# A minibinder for small ribosomal subunit protein uS8

Target, uS8: MRLDPLADALTVISNASMVGKNEVTVRIASKLLGRVLKILKDEGYIGDFEFIEDGRGNAFKVKLIGRINKIGAIKPRFKVKKDEFEYWERRYLPAENVGILIVSTSKGVMTNRDAKKMGIGGVLIAYCY

Starting binder: SEEFLKKADEYLDNEQYDEAVELMAEEIKGMNGKEVKAYAKYIQDDEIQILIMIVYEEAAEEQ

Predicted complex (target, then binder):
Amino acid sequence: MRLDPLADALTVISNASMVGKNEVTVRIASKLLGRVLKILKDEGYIGDFEFIEDGRGNAFKVKLIGRINKIGAIKPRFKVKKDEFEYWERRYLPAENVGILIVSTSKGVMTNRDAKKMGIGGVLIAYCY
Amino acid sequence: SEEFLKKADEYLDNEQYDEAVELMAEEIKGMNGKEVKAYAKYIQDDEIQILIMIVYEEAAEEQ
């Protein structure tokens, strides 16, 4: 049984990025990971990614572009109120307006910037810078 | 239940978050925190697992 698929997947991506690989296949394919990858692509941290069904289980193939300095899951999954994002930004991100927090909310998975814009809180699930 | 999980999955695939939240609120209606956590623990879909806990905690805060 896999205890935390998102954390395991982000570790695989982090390790591949650190050694300078151009691509990584993540054999831990959850829909949550897919939403996180979409955010990472839209924010410019990774290139394209694709979902794969190849008989060895579902996977994501992720193009790496050398833009990730650090990435990880946030554990525990802290609850964040709409007015508490600055506290968590200071704990996980290296400087003001650098990097993202990824937040699961009742309106979807989104960045800290988008959650603040919508005026909603949620649960912190990941960071990247 | 399998029916709940299938329907929740469909709503999330279609980005129908309001519908998913309503479905989850109904699924956990009457459960306490221990019961919701136990139920969520058996859910393999980590997005559903996380969202169902958000739904529970938001309902608890309104009291």

All structures and outcomes here come from computational prediction, not from measurement.

## Helices 2 and 4

Q44A with E57D on the target: a predicted improvement. Binder loop position 44 has no stable contact either way, and the shorter acid at 57, in helix 4, only grazes target K79, as the longer one does. The contacts do not explain the gain. This mutant becomes the parent, the best design so far, on which changes are made.

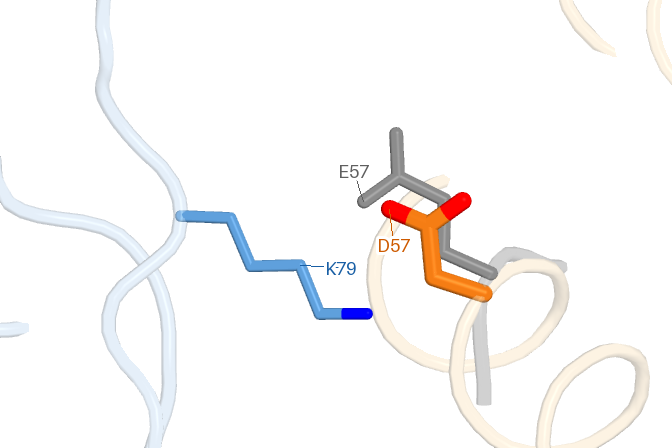
E57D near target K79, with the old side chain gray, the new one orange and the target blue. Throughout, dashed lines are the polar contacts of just the one model drawn; the text goes by what most predictions agree on, which may be fewer bonds.

The D46W, I50E mutant shows far poorer predicted binding and is dropped. In the parent's helix 4, D46 rests against target L32, and I50 against target R77 and V123. The mutant cannot be placed reliably. Bulk at 46 or a charge beside the target's valine could be responsible.

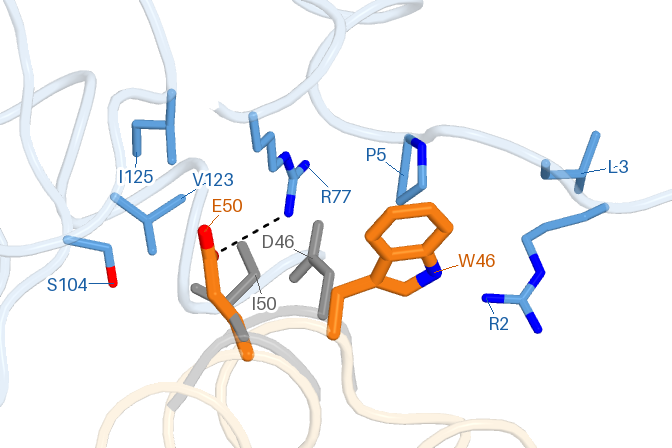
I50E and D46W with target P5, R77, V123 and I125.

Here V21R and K41Q are examined. Predicted binding is greatly diminished, so the parent stays. V21 in helix 2 lies against target S106, whereas arginine brings positive charge near target K107, a plausible repulsion. Helix 3 position 41 loses its light touch on target R2. Binder D46 now pairs with target R77 but approaches the like-charged target D4.

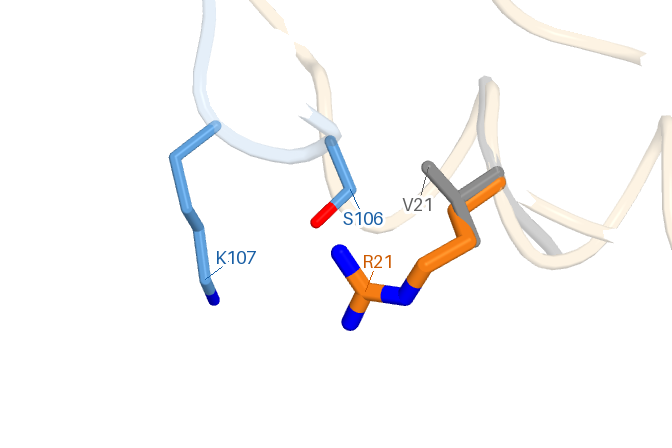
V21R beside target S106 and K107.

## The surface around target R35 and K107

With Y17S and I50W, the modelled interaction is severely undermined, and neither is kept. The parent's Y17, in helix 2, hydrogen-bonds to target R35 and covers the target's S106–G108 loop. Serine probably cannot span that surface, while tryptophan may crowd target R77 and V123. No dependable binding mode emerges.

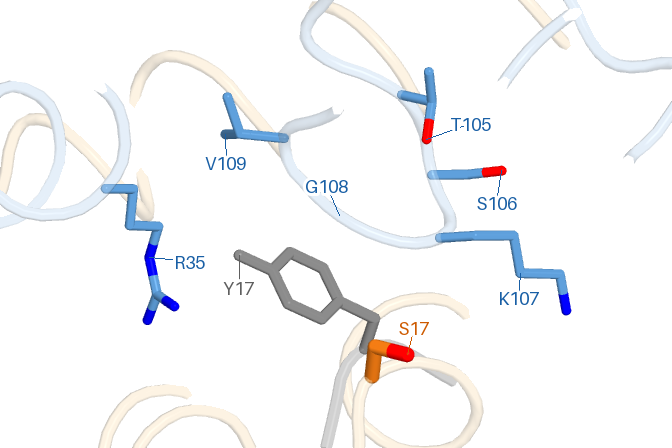
Y17S with target R35 and S106–G108.

Following L12D, Y17Q, K41Q and E47K, the target is expected to be bound far worse than by the parent, which stands. The parent's L12, in helix 1, makes a backbone hydrogen bond with target R35, and its E47, in helix 4, forms a salt bridge there. Lysine could repel that arginine, but the mutant's placement is uncertain and no change is isolated.

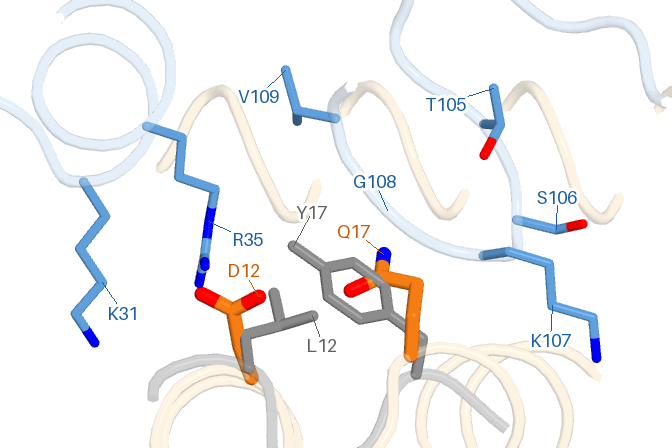
Y17Q and L12D overlaid on the parent's pose, near target K31, R35 and K107.

If L12W, D13E, Y17D and Q49Y are introduced, the computed verdict is severe impairment. The changes remove the binder's Y17 ring and alter both helix 1 contacts at 12 and 13, with target R35 and K31 respectively. Q49 in helix 4 only skims target R2 and R77. With no reliable complex, the cause is unresolved, and the mutant is discarded.

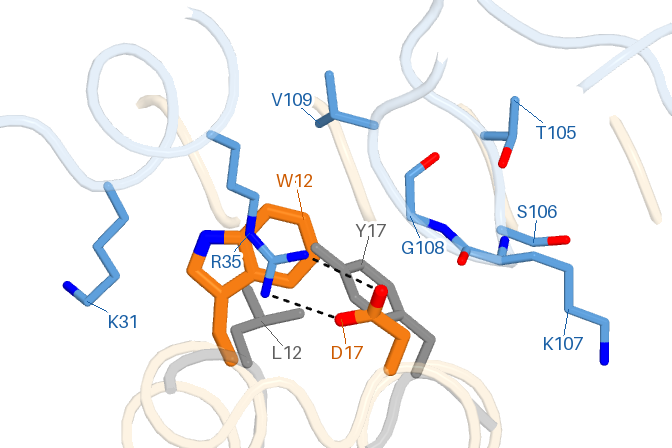
Y17D and L12W with target K31, R35 and S106–G108.

Y17D, K41Y and E61Y on the target: a large predicted impairment, leaving the parent in place. The ring at binder position 17 is again missing, as is the helix 4 acid that pairs with target K79. Every Y17 mutant so far lacks a convincing fit, which implicates the tyrosine, although each carries other changes.

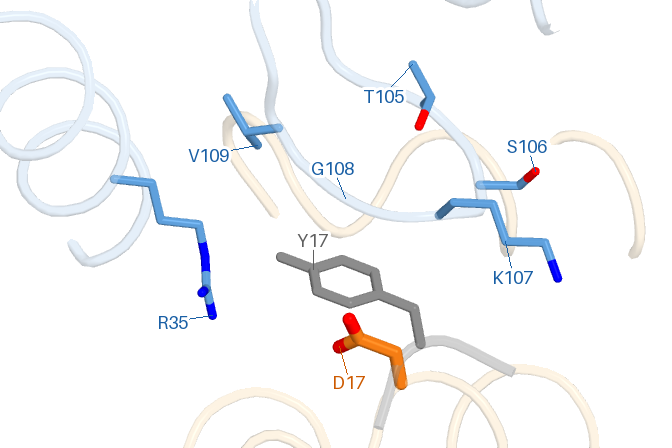
Y17D overlaid on the parent's pose, near target R35 and S106–G108.

The L12T, E15G, K41Q mutant shows better predicted binding and becomes the parent. T12 keeps the backbone bond to target R35 and adds a hydrogen bond to target K31, so a small polar residue may suit this basic patch. Loop position 15 gives up a faint contact with R35, while Q41 gains a backbone bond to target R2. Binder D13 gains a salt bridge to R35, and binder D9 and D45 make new contacts with K31. No single change can be credited.

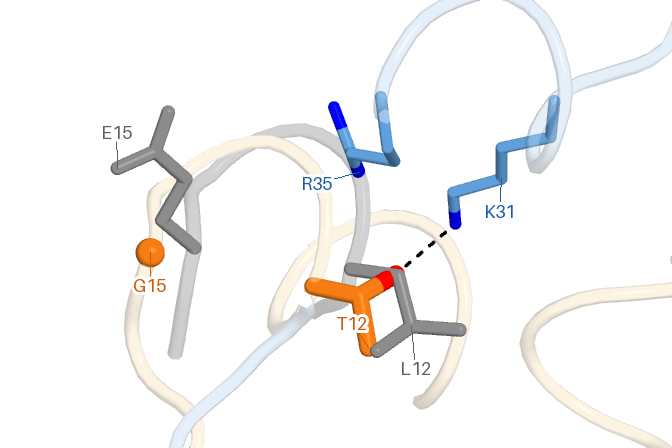
L12T and E15G beside target K31 and R35.

## The target's S106 loop and S30–L32 segment

Here V21S, E35Q and Y39F are examined. Predicted binding is diminished, and they are set aside. Binder position 21 trades packing against target S106 for a hydrogen bond to its backbone, possibly a poor exchange. Helix 3 positions 35 and 39 make no lasting target contact, though indirect effects remain possible.

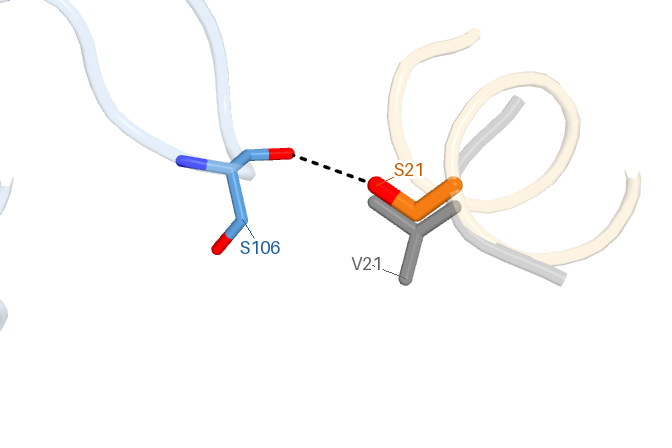
V21S beside target S106.

Due to D18L and D46L, the computed interaction is badly undermined, with no trustworthy placement, and the parent is retained. Its D18, in helix 2, pairs with target K107, and its D46 hydrogen-bonds to target S30 and the backbone of target L32. Leucine is shaped much like aspartate, but its side chain can make none of these bonds.

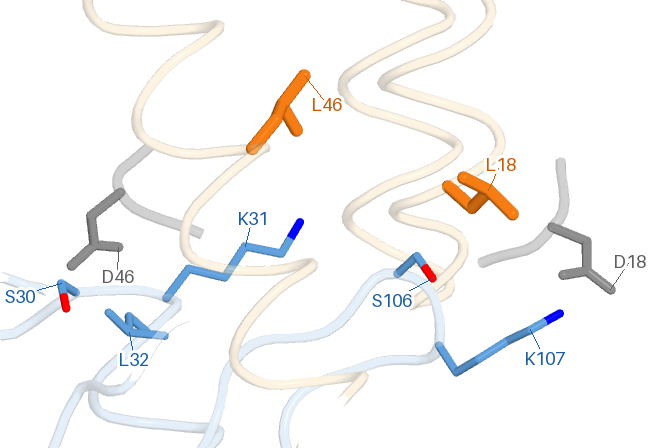
D46L and D18L overlaid on the parent's pose, with target S30, L32 and K107.

Following D9S, V21R and D46E, predicted binding is far worse than the parent's, so none is adopted. S9 in helix 1 loses the salt bridge and backbone bond to target K31, and binder R21 again nears target K107. The longer E46 leaves its hydrogen bonds with target S30 and L32 for a salt bridge to target R77, close to target D4. Either like-charge encounter could be costly.

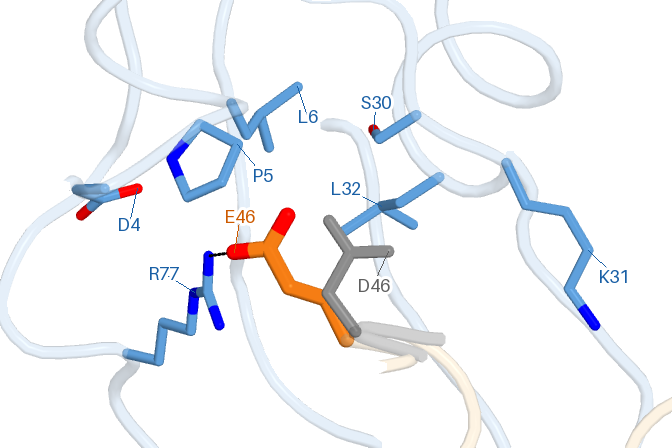
D46E among target D4, S30, L32 and R77.

If Y17L and I54T are introduced, the prediction is severe impairment, and the parent holds. Its Y17 lies on target K107 and G108, and its I54, in helix 4, fits against target S104–S106 and V123. Both replacements offer less packing surface, which may be why no clear binding mode is found.

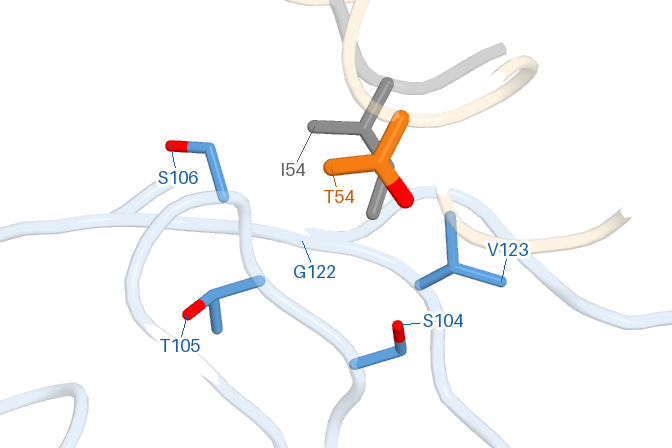
I54T with target S104–S106 and V123.

## Helix 1, helix 4 and their surroundings

T12L with D57G on the target: a predicted impairment, not carried forward. Restoring leucine keeps the backbone bond to target R35 but loses the hydrogen bond to target K31, where binder D9 and D45 also lose contacts. Glycine removes the salt bridge that binder D57 makes with target K79 in this parent, and may loosen helix 4. Either change could account for the decline.

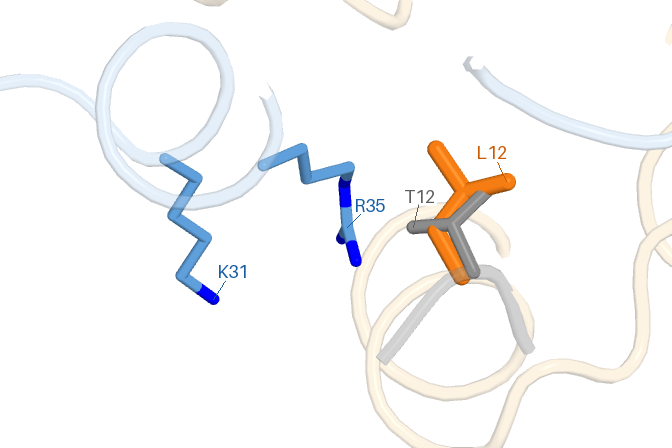
T12L beside target K31 and R35.

The E10S, A25L mutant shows better computed binding and is the new parent. Neither position, in helices 1 and 2 respectively, touches the target consistently before or after, so the contacts offer no explanation. Better packing within the binder is only a guess.

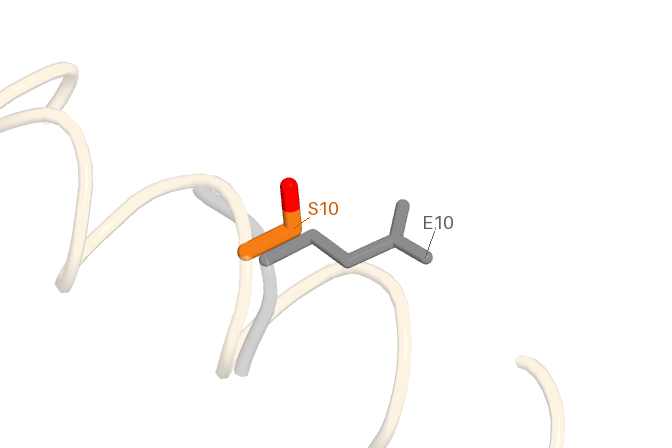
E10S, with no target residue near enough to draw.

Here D46R, L51T and E58N, all in helix 4, are examined. Predicted binding is sharply diminished, and the mutant, which has no settled placement, is rejected. Arginine replaces the acid bonded to target S30 and L32 and could repel target K31. The other changes may weaken the hold on target S106, where the parent's L51 packs and its E58 hydrogen-bonds.

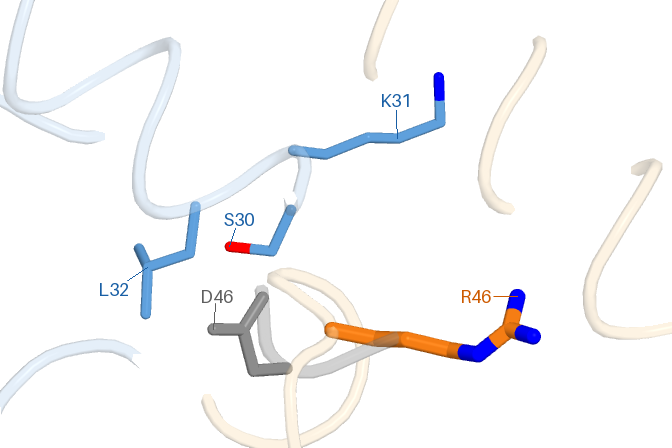
D46R beside target S30, K31 and L32.

Due to K6R, D9S, K37E and M53L, the modelled interaction is reinforced, and all enter the parent. Binder positions 6, 37 and 53, in helices 1, 3 and 4, have no persistent target contact. S9 gives up the bonds to target K31, so the acid there appears dispensable. Binder E47 loses its packing against target L32, while binder D46 gains a hydrogen bond to the K31 backbone, which may contribute to the gain.

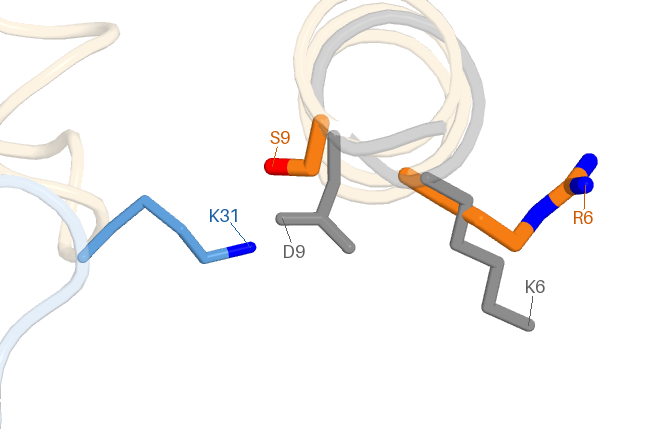
D9S and K6R with target K31.

## The binder's acidic patch at 45–47

Following V21S, Y42S and D46E, the target is predicted to be bound far worse than by the parent, which is kept. Binder position 21 only brushes target S106 either way, and 42, in helix 3, has no stable contact. E46 again loses the hydrogen bonds to target S30–L32 and sits near target D4. New bonds to target R77 and the target L6 backbone apparently do not compensate, suggesting that length matters at 46 even when charge is preserved.

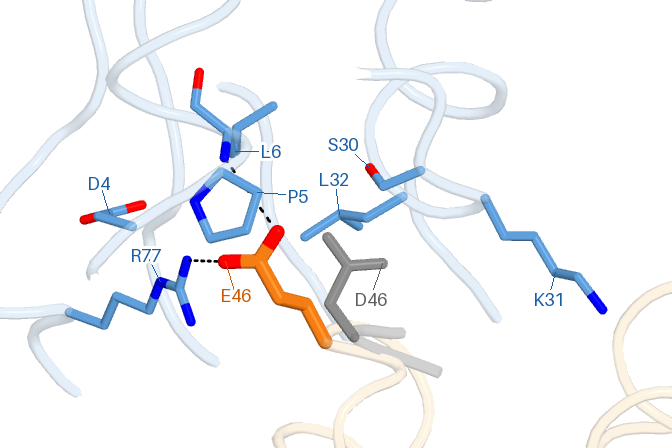
D46E with target D4, L6, S30–L32 and R77.

If Y17Q, D45W, E47D and E58Q are introduced, the computed verdict is severe impairment, and the parent remains. Q17 still reaches the target's S106–G108 loop, and Q58 still bonds to S106. Binder loop residue 45, however, loses target K31, and binder D46 loses its bond to that residue's backbone. The shorter D47 keeps the salt bridge to target R35 but no longer packs against it or target V109. Retained polar bonds seem unable to offset these losses.

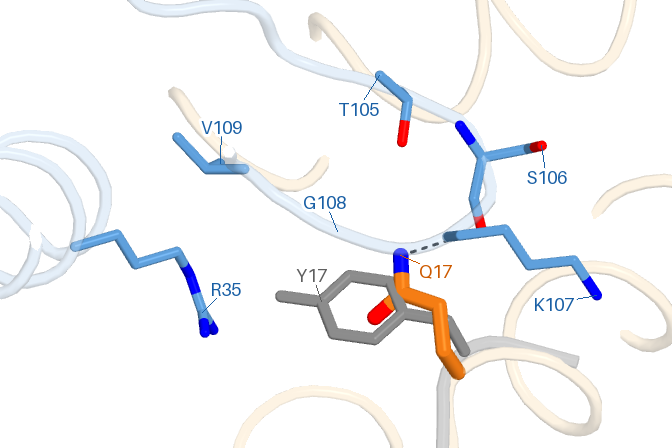
Y17Q with target R35 and T105–V109.

## The complete interface

The best design is the parent formed by adding K6R, D9S, K37E and M53L. It also carries Q44A, E57D, L12T, E15G, K41Q, E10S and A25L. Its interface is modelled with confidence, and its predicted binding is far better than the starting binder's.

Final binder: SEEFLRKASSYTDNGQYDEAVELMLEEIKGMNGKEVEAYAQYIADDEIQILILIVYDEAAEEQ

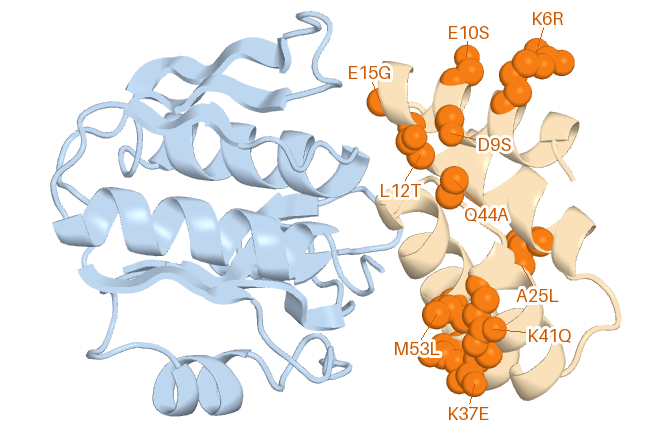
The final complex, with the target pale blue, the binder pale orange and side chains that differ from the start as orange spheres.

The predictions favor a binder that meets uS8 with nonpolar packing flanked by acids. Binder I50, L51 and I54 cover target R77, V123 and S104–S106, while Y17 lays its ring on target K107 and G108. Binder acids answer the target's bases: D13 pairs with K31 and R35, E47 with R35, D18 with K107, and D57 with K79. At binder position 46, a short aspartate that hydrogen-bonds to target S30–L32 is preferred over every replacement tried, even glutamate. Binder T12 and E58 add hydrogen bonds to target R35 and S106.

The predictions disfavor positive charge at binder positions 21, 46 and 47, loss of the ring at 17, polar residues at 50, 51 or 54, and tryptophan at 45, 46 or 50. Valine also fares better than serine at 21. Because every mutant combines changes, each of these preferences is an inference.